The target was a Rieske domain-containing protein.

Target sequence: MGSAYRRVKIFNSQSAMEQVFVEKAIRVLRVGEQKVCLAKTKGEFFAFEALCPHQKQPLSEGSLNAFEEIICPLHFYRFNLKTGQEANRLCQDLKTFPLEIEADGVYVRVY

Starting antibody Fv, numbered sequentially along each chain: VH: QITLKESGPTLVKPTQTLTLTCTFSGFSISDSKVAASWIRQPPGKALEWLALIFYSDVTQNNPSLKSRLTVTKDTSKNQVVLTMTNMDPVDTATYYCARLYGSPYIDYWGQGTLVTVSS VL: DIQMTQSPSSLSTSVGDRVTITCRASQGISYMVAWYQQKPGKAPKLLIYEASELQSGVASRFSGSGSGTDFTFTISSLQPEDVATYFCQQFYTHSTTFGQGTKLEIK

Predicted starting complex, target first:
């Protein structure tokens, strides 16, 4: 099933995005009317919803581990950055957003 | 430099309540990534987890001891306090406080304090 | 509770030897094992986290491997300062548990 989505430019180039992120950095971006976390781990970038599915804890206050997971600081729930799945399946999946790196910029697909 | 230091009595009589304080230096326990834990080690035996307190003050206690344990924080003093009621000689152990940072494993331990429970 | 069964309980070997210590979890715990070094009278020190990640400031002769239920801690070339008790910890659940420890000595 196809979902409606918006494609939003968040950086003018991959180089511009790389300049503002160190390894394990998490930043909150406003993408239209919603907030999106953008994170860097193992040299790759991931975009996901800003609030933890469990109790709405801001994930920008969380941590990244070596297994491409965002860890919510409230109860240490761990969400896979590629699939959104919580490691022990104790709550609903984290919503993740595709990043698209183009010649003219970096885009996120939000839905 | 990150340090954790346990303080409190080293000798406690059976039935008394033990209160131990952990003082943290080099970081703030108000940091949303910080959780604190208490662990004990009876002489010559394995480590036993006692309790965990998250930055939000949510706590988890070892089920076998949970009615005896209370953990609280004083963020203004950068301290975590363990209270353990009805002490018994089998509770003789070195008590450690510990830091968890962003993940549920321990990255820094305190030096430990030996608490002896005897008449 | 998840039990961590560690072996051997003690080990005596020579400087320069390879040391291998294992932990087995009573259920699958993915990568969620840490390894600690504890010298007599001292607090434990974190060496390895997330099964195989070396903690900052820890010598590269220390390593870890495994996933699921079987985990291995290795010292590639034993040094005199490595005399200590080593133990694993599962952190898959908040009710964390520890292996009983391996006392390492130099003969």
């Amino acid at each position: 099933m196809g979902s409606a989505y918006r494609r939003v430019k968040i950086f003018n180039s991959q180089s511009a995005m790389e300049q503002v992120f160190v390894e394990k950095a998490i930043r909150v971006l406003r993408v239209g009317e919603q907030k999106v976390c953008l994170a860097k781990t193992k040299g790759e970038f991931f975009a996901f919803e800003a609030l933890c599915p469990h109790q709405k804890q801001p994930l920008s206050e969380g941590s990244l581990n070596a297994f491409e997971e965002i860890i919510c600081p409230l109860h240490f729930y761990r969400f896979n950055l590629k699939t959104g799945q919580e490691a022990n399946r104790l709550c609903q999946d984290l919503k993740t957003f595709p990043l698209e790196i183009e010649a003219d910029g970096v885009y996120v697909r939000v839905y | 430099q990150i340090t954790l230091k346990e303080s409190g009595p080293t000798l406690v009589k059976p039935t008394q309540t033990l209160t131990l304080t952990c003082t943290f230096s080099g970081f703030s326990i108000s940091d949303s990534k910080v959780a604190a834990s208490w662990i004990r080690q009876p002489p010559g035996k394995a480590l036993e987890w006692l309790a965990l307190i998250f930055y939000s003050d949510v706590t988890q206690n070892n089920p076998s001891l949970k009615s005896r344990l209370t953990v609280t924080k004083d963020t203004s003093k950068n301290q975590v306090v363990l209270t353990m009621t009805n002490m018994d000689p089998v509770d003789t152990a070195t008590y450690y406080c510990a830091r968890l940072y962003g993940s549920p494993y321990i990255d820094y331990w305190g030096q430990g304090t030996l608490v002896t429970v005897s008449s | 509770d998840i039990q961590m069964t560690q072996s051997p309980s003690s080990l005596s070997t020579s400087v320069g030897d390879r040391v291998t210590i294992t932990c087995r979890a009573s259920q699958g715990i993915s990568y969620m094992v840490a390894w600690y070094q504890q010298k007599p009278g001292k607090a434990p020190k974190l060496l390895i986290y997330e099964a195989s990640e070396l903690q900052s400031g820890v010598a590269s002769r220390f390593s870890g491997s495994g996933s699921g239920t079987d985990f291995t801690f290795t010292i590639s070339s034993l040094q005199p300062e490595d005399v200590a008790t080593y133990f694993c910890q599962q952190f898959y659940t908040h009710s964390t548990t520890f292996g009983q420890g391996t006392k390492l000595e130099i003969k």

All structures here were predicted, and every binding outcome was computed from their interfaces rather than measured.

## Candidate 1: heavy F54W

Heavy F54W versus the starting design in predicted binding: advantage to the start. Heavy F54 had rested against target L74, H75 and F76, and the variant could not be placed reliably. Tryptophan may have been too bulky there.

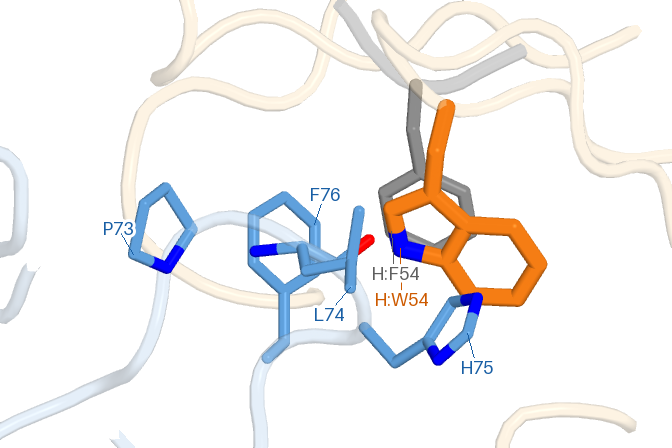
Heavy F54W near target L74, H75 and F76, with the old side chain gray, the new one orange and target residues blue. These views use one predicted model apiece and draw its polar contacts as dashes; only those that persist from model to model count as bonds in the text.

## Candidate 2: heavy G102S, light Y31F

Together, heavy G102S and light Y31F were predicted to be detrimental to binding. Heavy G102 had grazed target S63, I71 and F76, while light Y31 had hydrogen-bonded to target N65 and E69. No dependable pose emerged. Losing the tyrosine hydroxyl was a plausible cause, though neither mutation was isolated.

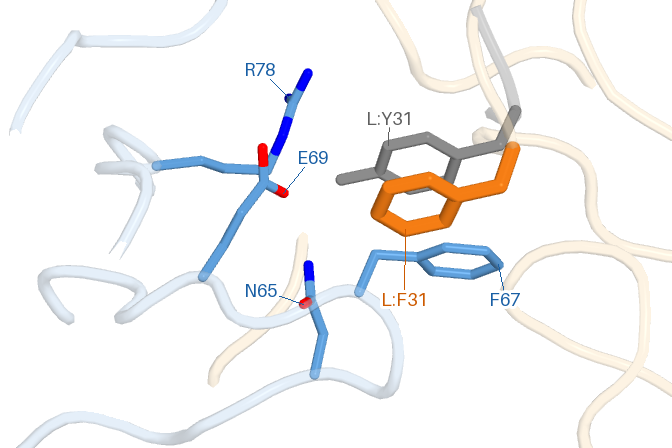
Light Y31F near target N65, F67 and E69.

## Candidate 3: heavy L100I, light E50L

Modelled binding with heavy L100I and light E50L trailed that of the running best. Heavy L100 had packed against target F76, and light E50 against target N65 and F67. The new pose was uncertain, and either mutation could have been responsible.

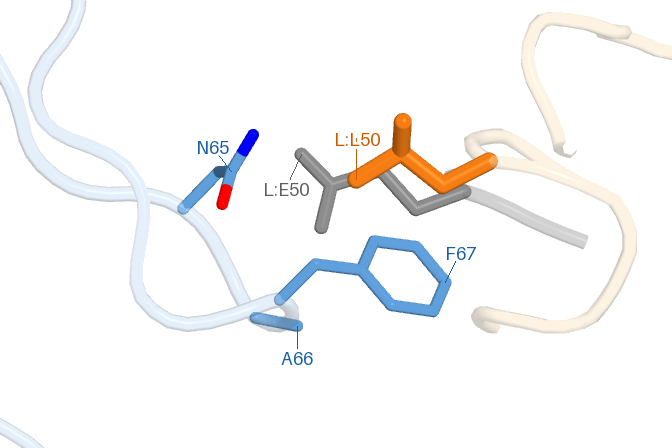
Light E50L near target N65, A66 and F67.

## Candidate 4: light E50L

Light E50L alone versus the running best: the predicted advantage went to the running best. Again the model settled on no reliable pose. Glutamate had hydrogen-bonded to the backbone of target A66, which a leucine side chain cannot do, so this position probably needed a polar group.

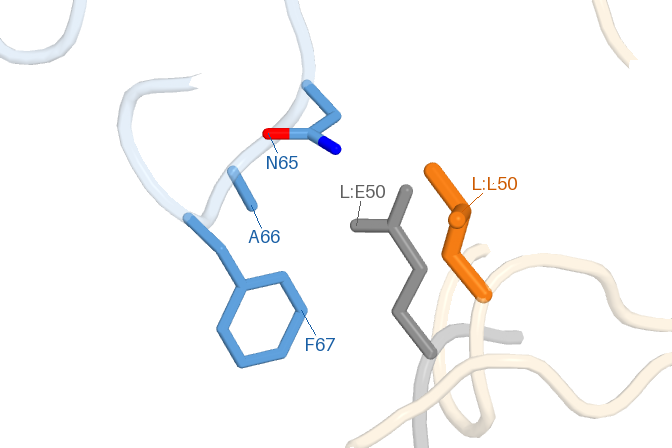
Light E50L beside target N65, A66 and F67.

## Candidate 5: light Y92R

Applied to this binder, light Y92R was predicted to benefit binding and was carried forward. Like tyrosine, arginine hydrogen-bonded to target N88, and its backbone added bonds to target R78 and N88. Elsewhere, light E53 gained a salt bridge with target K42, while heavy Y55 stopped packing against target Q57. The added polar contacts likely outweighed the lost packing.

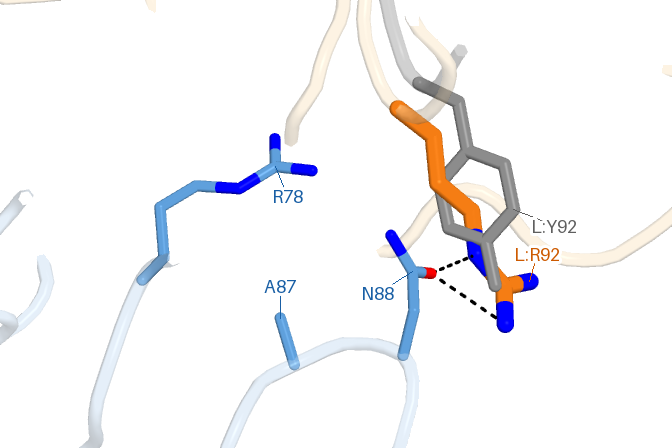
Light Y92R near target R78, A87 and N88.

## Candidate 6: light H94L

Computed binding by the light H94L variant resembled that of the running best, which stayed. Histidine had packed against target H75 and hydrogen-bonded to its backbone, whereas leucine only brushed it. That bond appeared dispensable.

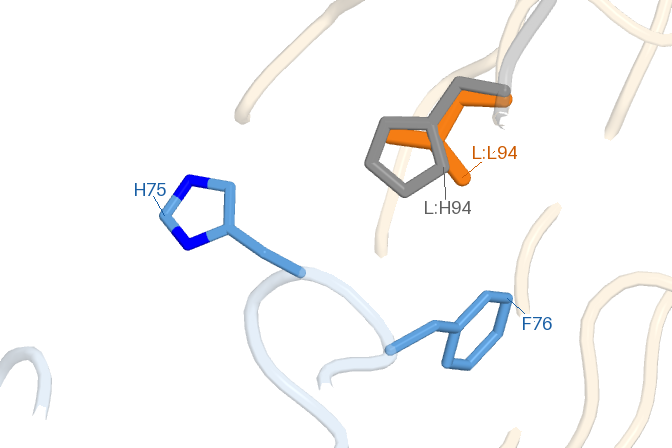
Light H94L near target H75 and F76.

## Candidate 7: light Y31L

Light Y31L versus the running best in predicted binding: a large advantage to the running best. Tyrosine had combined hydrogen bonds to target N65 and E69 with packing against target F67 and E69. Leucine offered neither hydroxyl nor aromatic ring, a likely explanation, although no trustworthy pose was available to check it.

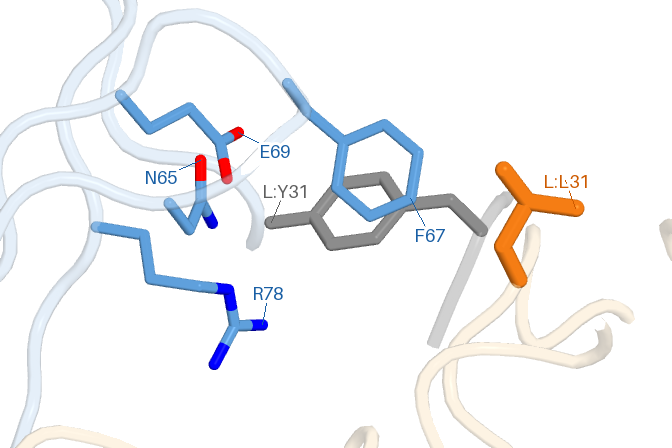
Light Y31L near target N65, F67 and E69.

## Candidate 8: light M32V, light F91Y

Light M32V with light F91Y was predicted to be neutral for binding and was not kept. The shorter valine scarcely reached target R78, where methionine had packed, and light position 91 lost its backbone bond to that residue. Light Y31 gained a hydrogen bond to target R78, perhaps compensating, although its packing against target E69 and the light E53 salt bridge disappeared.

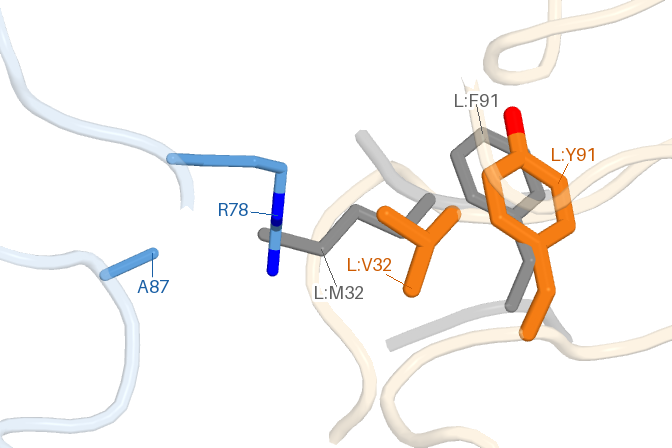
Light M32V and light F91Y near target R78 and A87.

## Candidate 9: heavy P104Y, light Y31W

Predicted binding with heavy P104Y and light Y31W fell far behind that of the running best. Heavy P104 had sat against target F76, and light Y31 had bonded to target N65 and E69. Either larger side chain might have crowded its site, but the uncertain pose left the cause open.

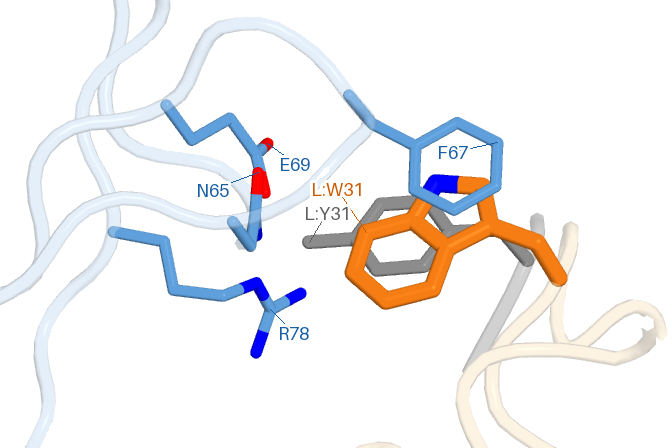
Light Y31W near target N65, F67 and E69.

## Candidate 10: light M32N

Light M32N versus the running best in computed binding: a tie, so methionine stayed. Asparagine replaced packing against target R78 with a hydrogen bond. Light R92 gained a bond to the target A87 backbone, while light E53 lost its salt bridge. These exchanges seemed to balance.

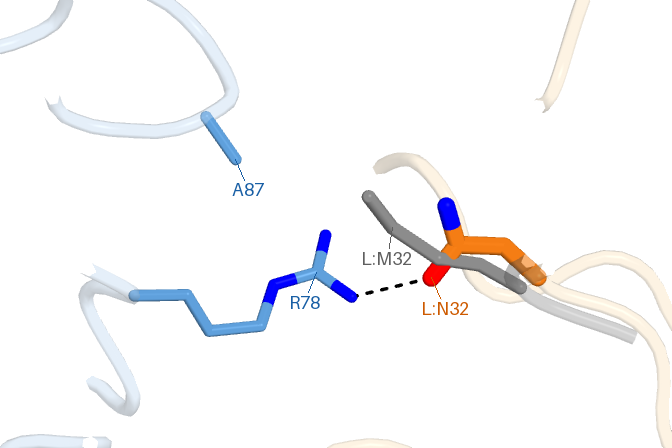
Light M32N near target R78 and A87.

## Candidate 11: heavy S32R

Heavy S32R was predicted to be neutral for binding and was not adopted. Serine's hydrogen bond to the target E61 backbone gave way to a salt bridge with that helix residue and a hydrogen bond to target Q57. Losses elsewhere may have cancelled the gain: heavy F54 no longer packed against target L74, and light E50 lost its bond to target A66.

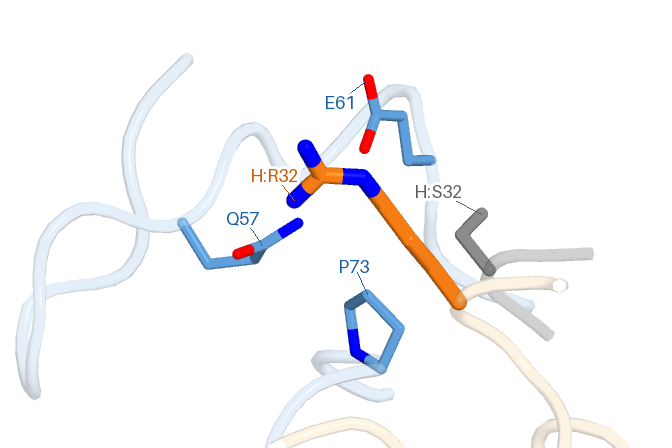
Heavy S32R near target Q57, E61 and P73.

## Candidate 12: heavy S56K

Modelled binding by the heavy S56K variant far surpassed that of the running best, and the mutation was kept. Serine had hardly reached target L74. Lysine packed against it and hydrogen-bonded to target Q57, suggesting that a long hydrocarbon stem with a polar tip suited these loop residues. Heavy Y55 and V58 also gained packing against target Q57 and L74, respectively, while the light E53 salt bridge was lost.

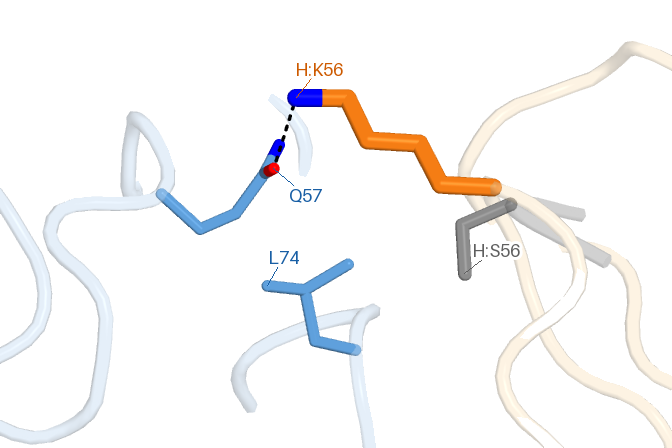
Heavy S56K near target Q57 and L74.

## Candidate 13: heavy G102M

Heavy G102M versus the running best in predicted binding: advantage to the running best. Where glycine had made only glancing contact, methionine packed against target S63 and bonded to it through its own backbone. Heavy Q60 also gained packing against target H75. These contacts did not explain the decline.

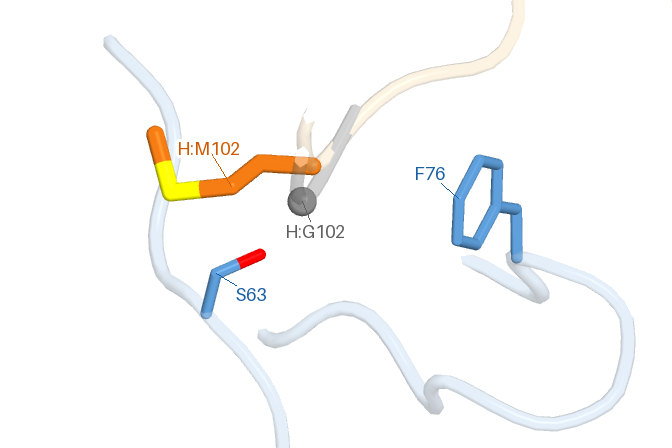
Heavy G102M near target S63 and F76.

## Candidate 14: heavy Q60E

Applied to this binder, heavy Q60E was predicted to be neutral for binding, and glutamine stayed. Both residues merely skimmed target H75, so the new charge probably had little to act on.

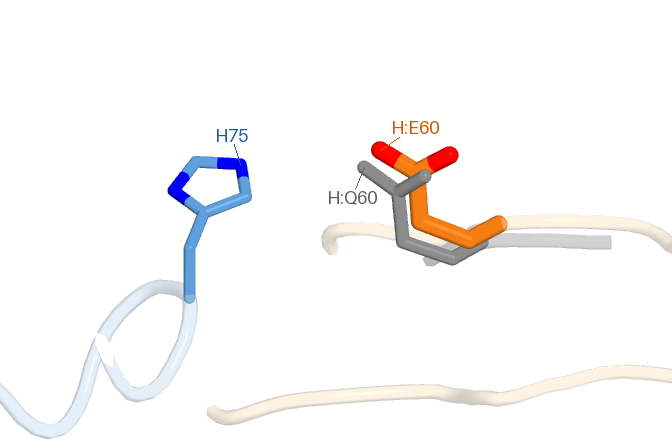
Heavy Q60E near target H75.

## Candidate 15: heavy G102Y, light Y31W

Computed binding with heavy G102Y and light Y31W trailed that of the running best by a wide margin. No reliable pose was found. Added bulk near target S63, I71 and F76 could have hurt, as could losing the light Y31 hydrogen bonds. Their effects were not separated.

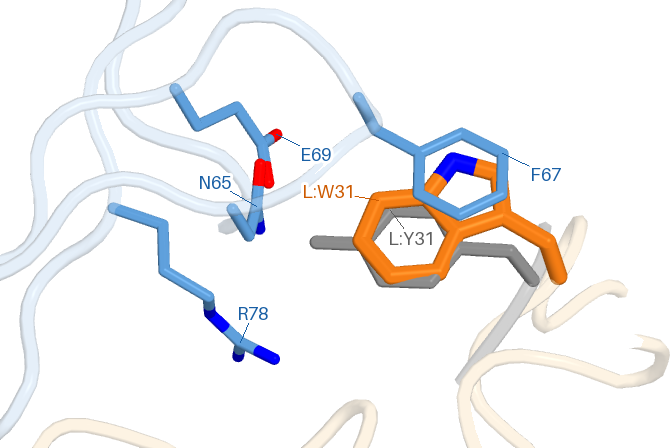
Light Y31W, laid onto the earlier design's pose, near target N65, F67 and E69.

## Candidate 16: heavy F54L, light H94L

Heavy F54L with light H94L versus the running best: the predicted advantage went to the variant, and both were kept. Heavy L54 preserved the packing against target L74, H75 and F76. Light L94 traded histidine's contacts with target H75 for packing against target F76, and heavy Y55 gained packing against target L74. The leucines may have fitted this largely nonpolar patch better together. Light H94L had been neutral in an earlier background, but heavy F54L was never tried alone, so the credit stayed with the pair.

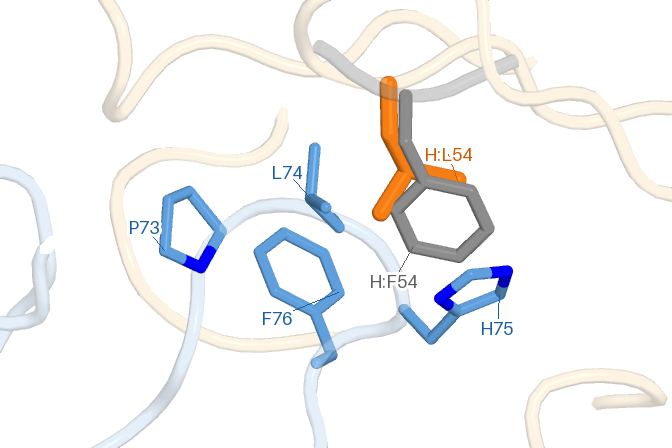
Heavy F54L near target L74, H75 and F76.

## Candidate 17: heavy Y55R, light R92K

Heavy Y55R with light R92K was predicted to be detrimental to binding. Heavy R55 kept tyrosine's packing and added a salt bridge with target E61, but heavy L54 stopped packing against target L74 and H75, and heavy K56 lost its bond to target Q57. Light K92 retained the backbone bonds but lost the side-chain bond to target N88. The combined losses probably outweighed the salt bridge.

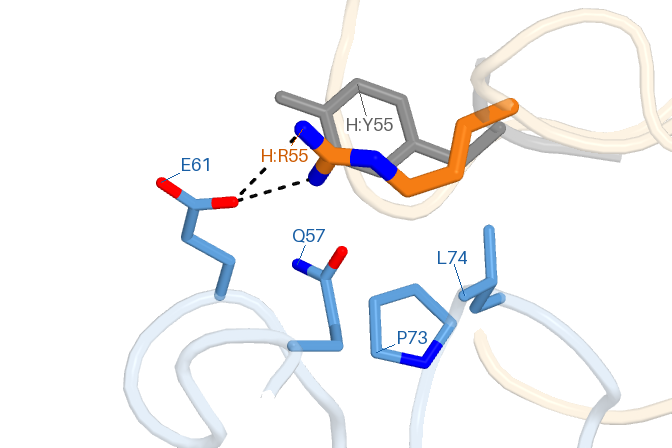
Heavy Y55R near target Q57, E61, P73 and L74.

## Candidate 18: heavy Y101E, heavy S103A

Predicted binding with heavy Y101E and heavy S103A trailed that of the running best. Before and after, heavy position 101 had no consistent target contact, and heavy position 103 only grazed target I71 and F76. Light L94 gained packing against target H75, leaving the decline unexplained by contacts.

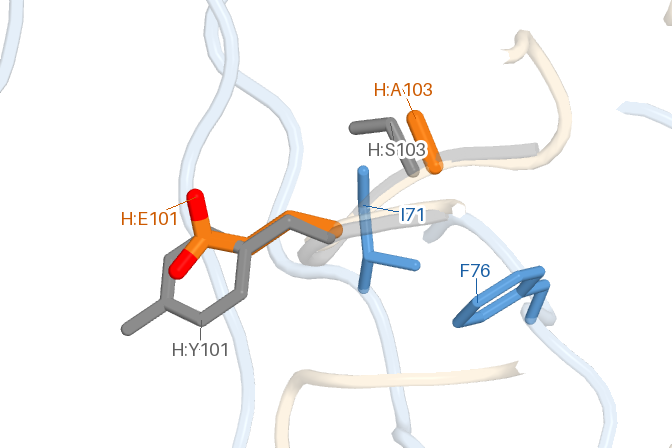
Heavy S103A and heavy Y101E, shown with target I71 and F76.

## Final design and target preferences

The best design was candidate 16, carrying heavy F54L and S56K with light Y92R and H94L. Its predicted binding was far better than that of the start, and its interface was modelled with moderate confidence.

Final sequence: VH: QITLKESGPTLVKPTQTLTLTCTFSGFSISDSKVAASWIRQPPGKALEWLALILYKDVTQNNPSLKSRLTVTKDTSKNQVVLTMTNMDPVDTATYYCARLYGSPYIDYWGQGTLVTVSS VL: DIQMTQSPSSLSTSVGDRVTITCRASQGISYMVAWYQQKPGKAPKLLIYEASELQSGVASRFSGSGSGTDFTFTISSLQPEDVATYFCQQFRTLSTTFGQGTKLEIK

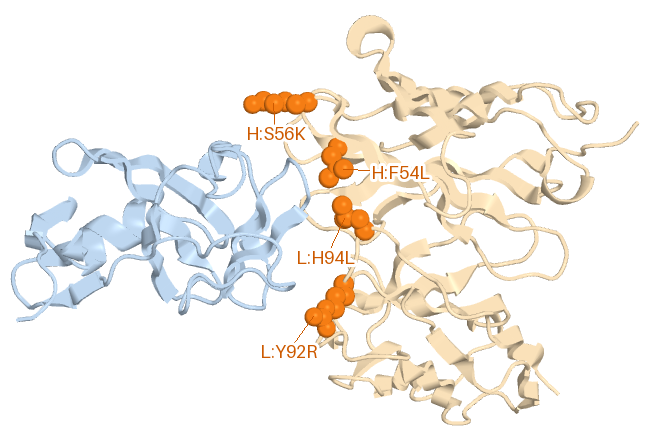
The whole final complex, with the target pale blue, the binder pale orange and side chains that differ from the start as orange spheres.

The predictions favored compact nonpolar side chains around target L74, H75 and F76, supplied by heavy A35, L54, V58, L100 and P104 and light L94. Beside that patch, they favored a long, polar-tipped lysine at heavy 56 to reach target Q57 and L74, with heavy Y55 packing alongside. On the light chain, they preferred tyrosine at 31 for target N65, F67 and E69, glutamate at 50 for the target A66 backbone, and arginine at 92 for target R78 and N88. Heavy 32, heavy 60 and light 32 tolerated the mutations tried without benefiting.

The predictions argued against tryptophan at heavy 54 and leucine at light 50. Every candidate that replaced light Y31 or heavy G102 also lost ground, although only light Y31L and heavy G102M were tested alone. Neither candidate that added a salt bridge to target E61 improved predicted binding, and both gave up existing contacts around target L74.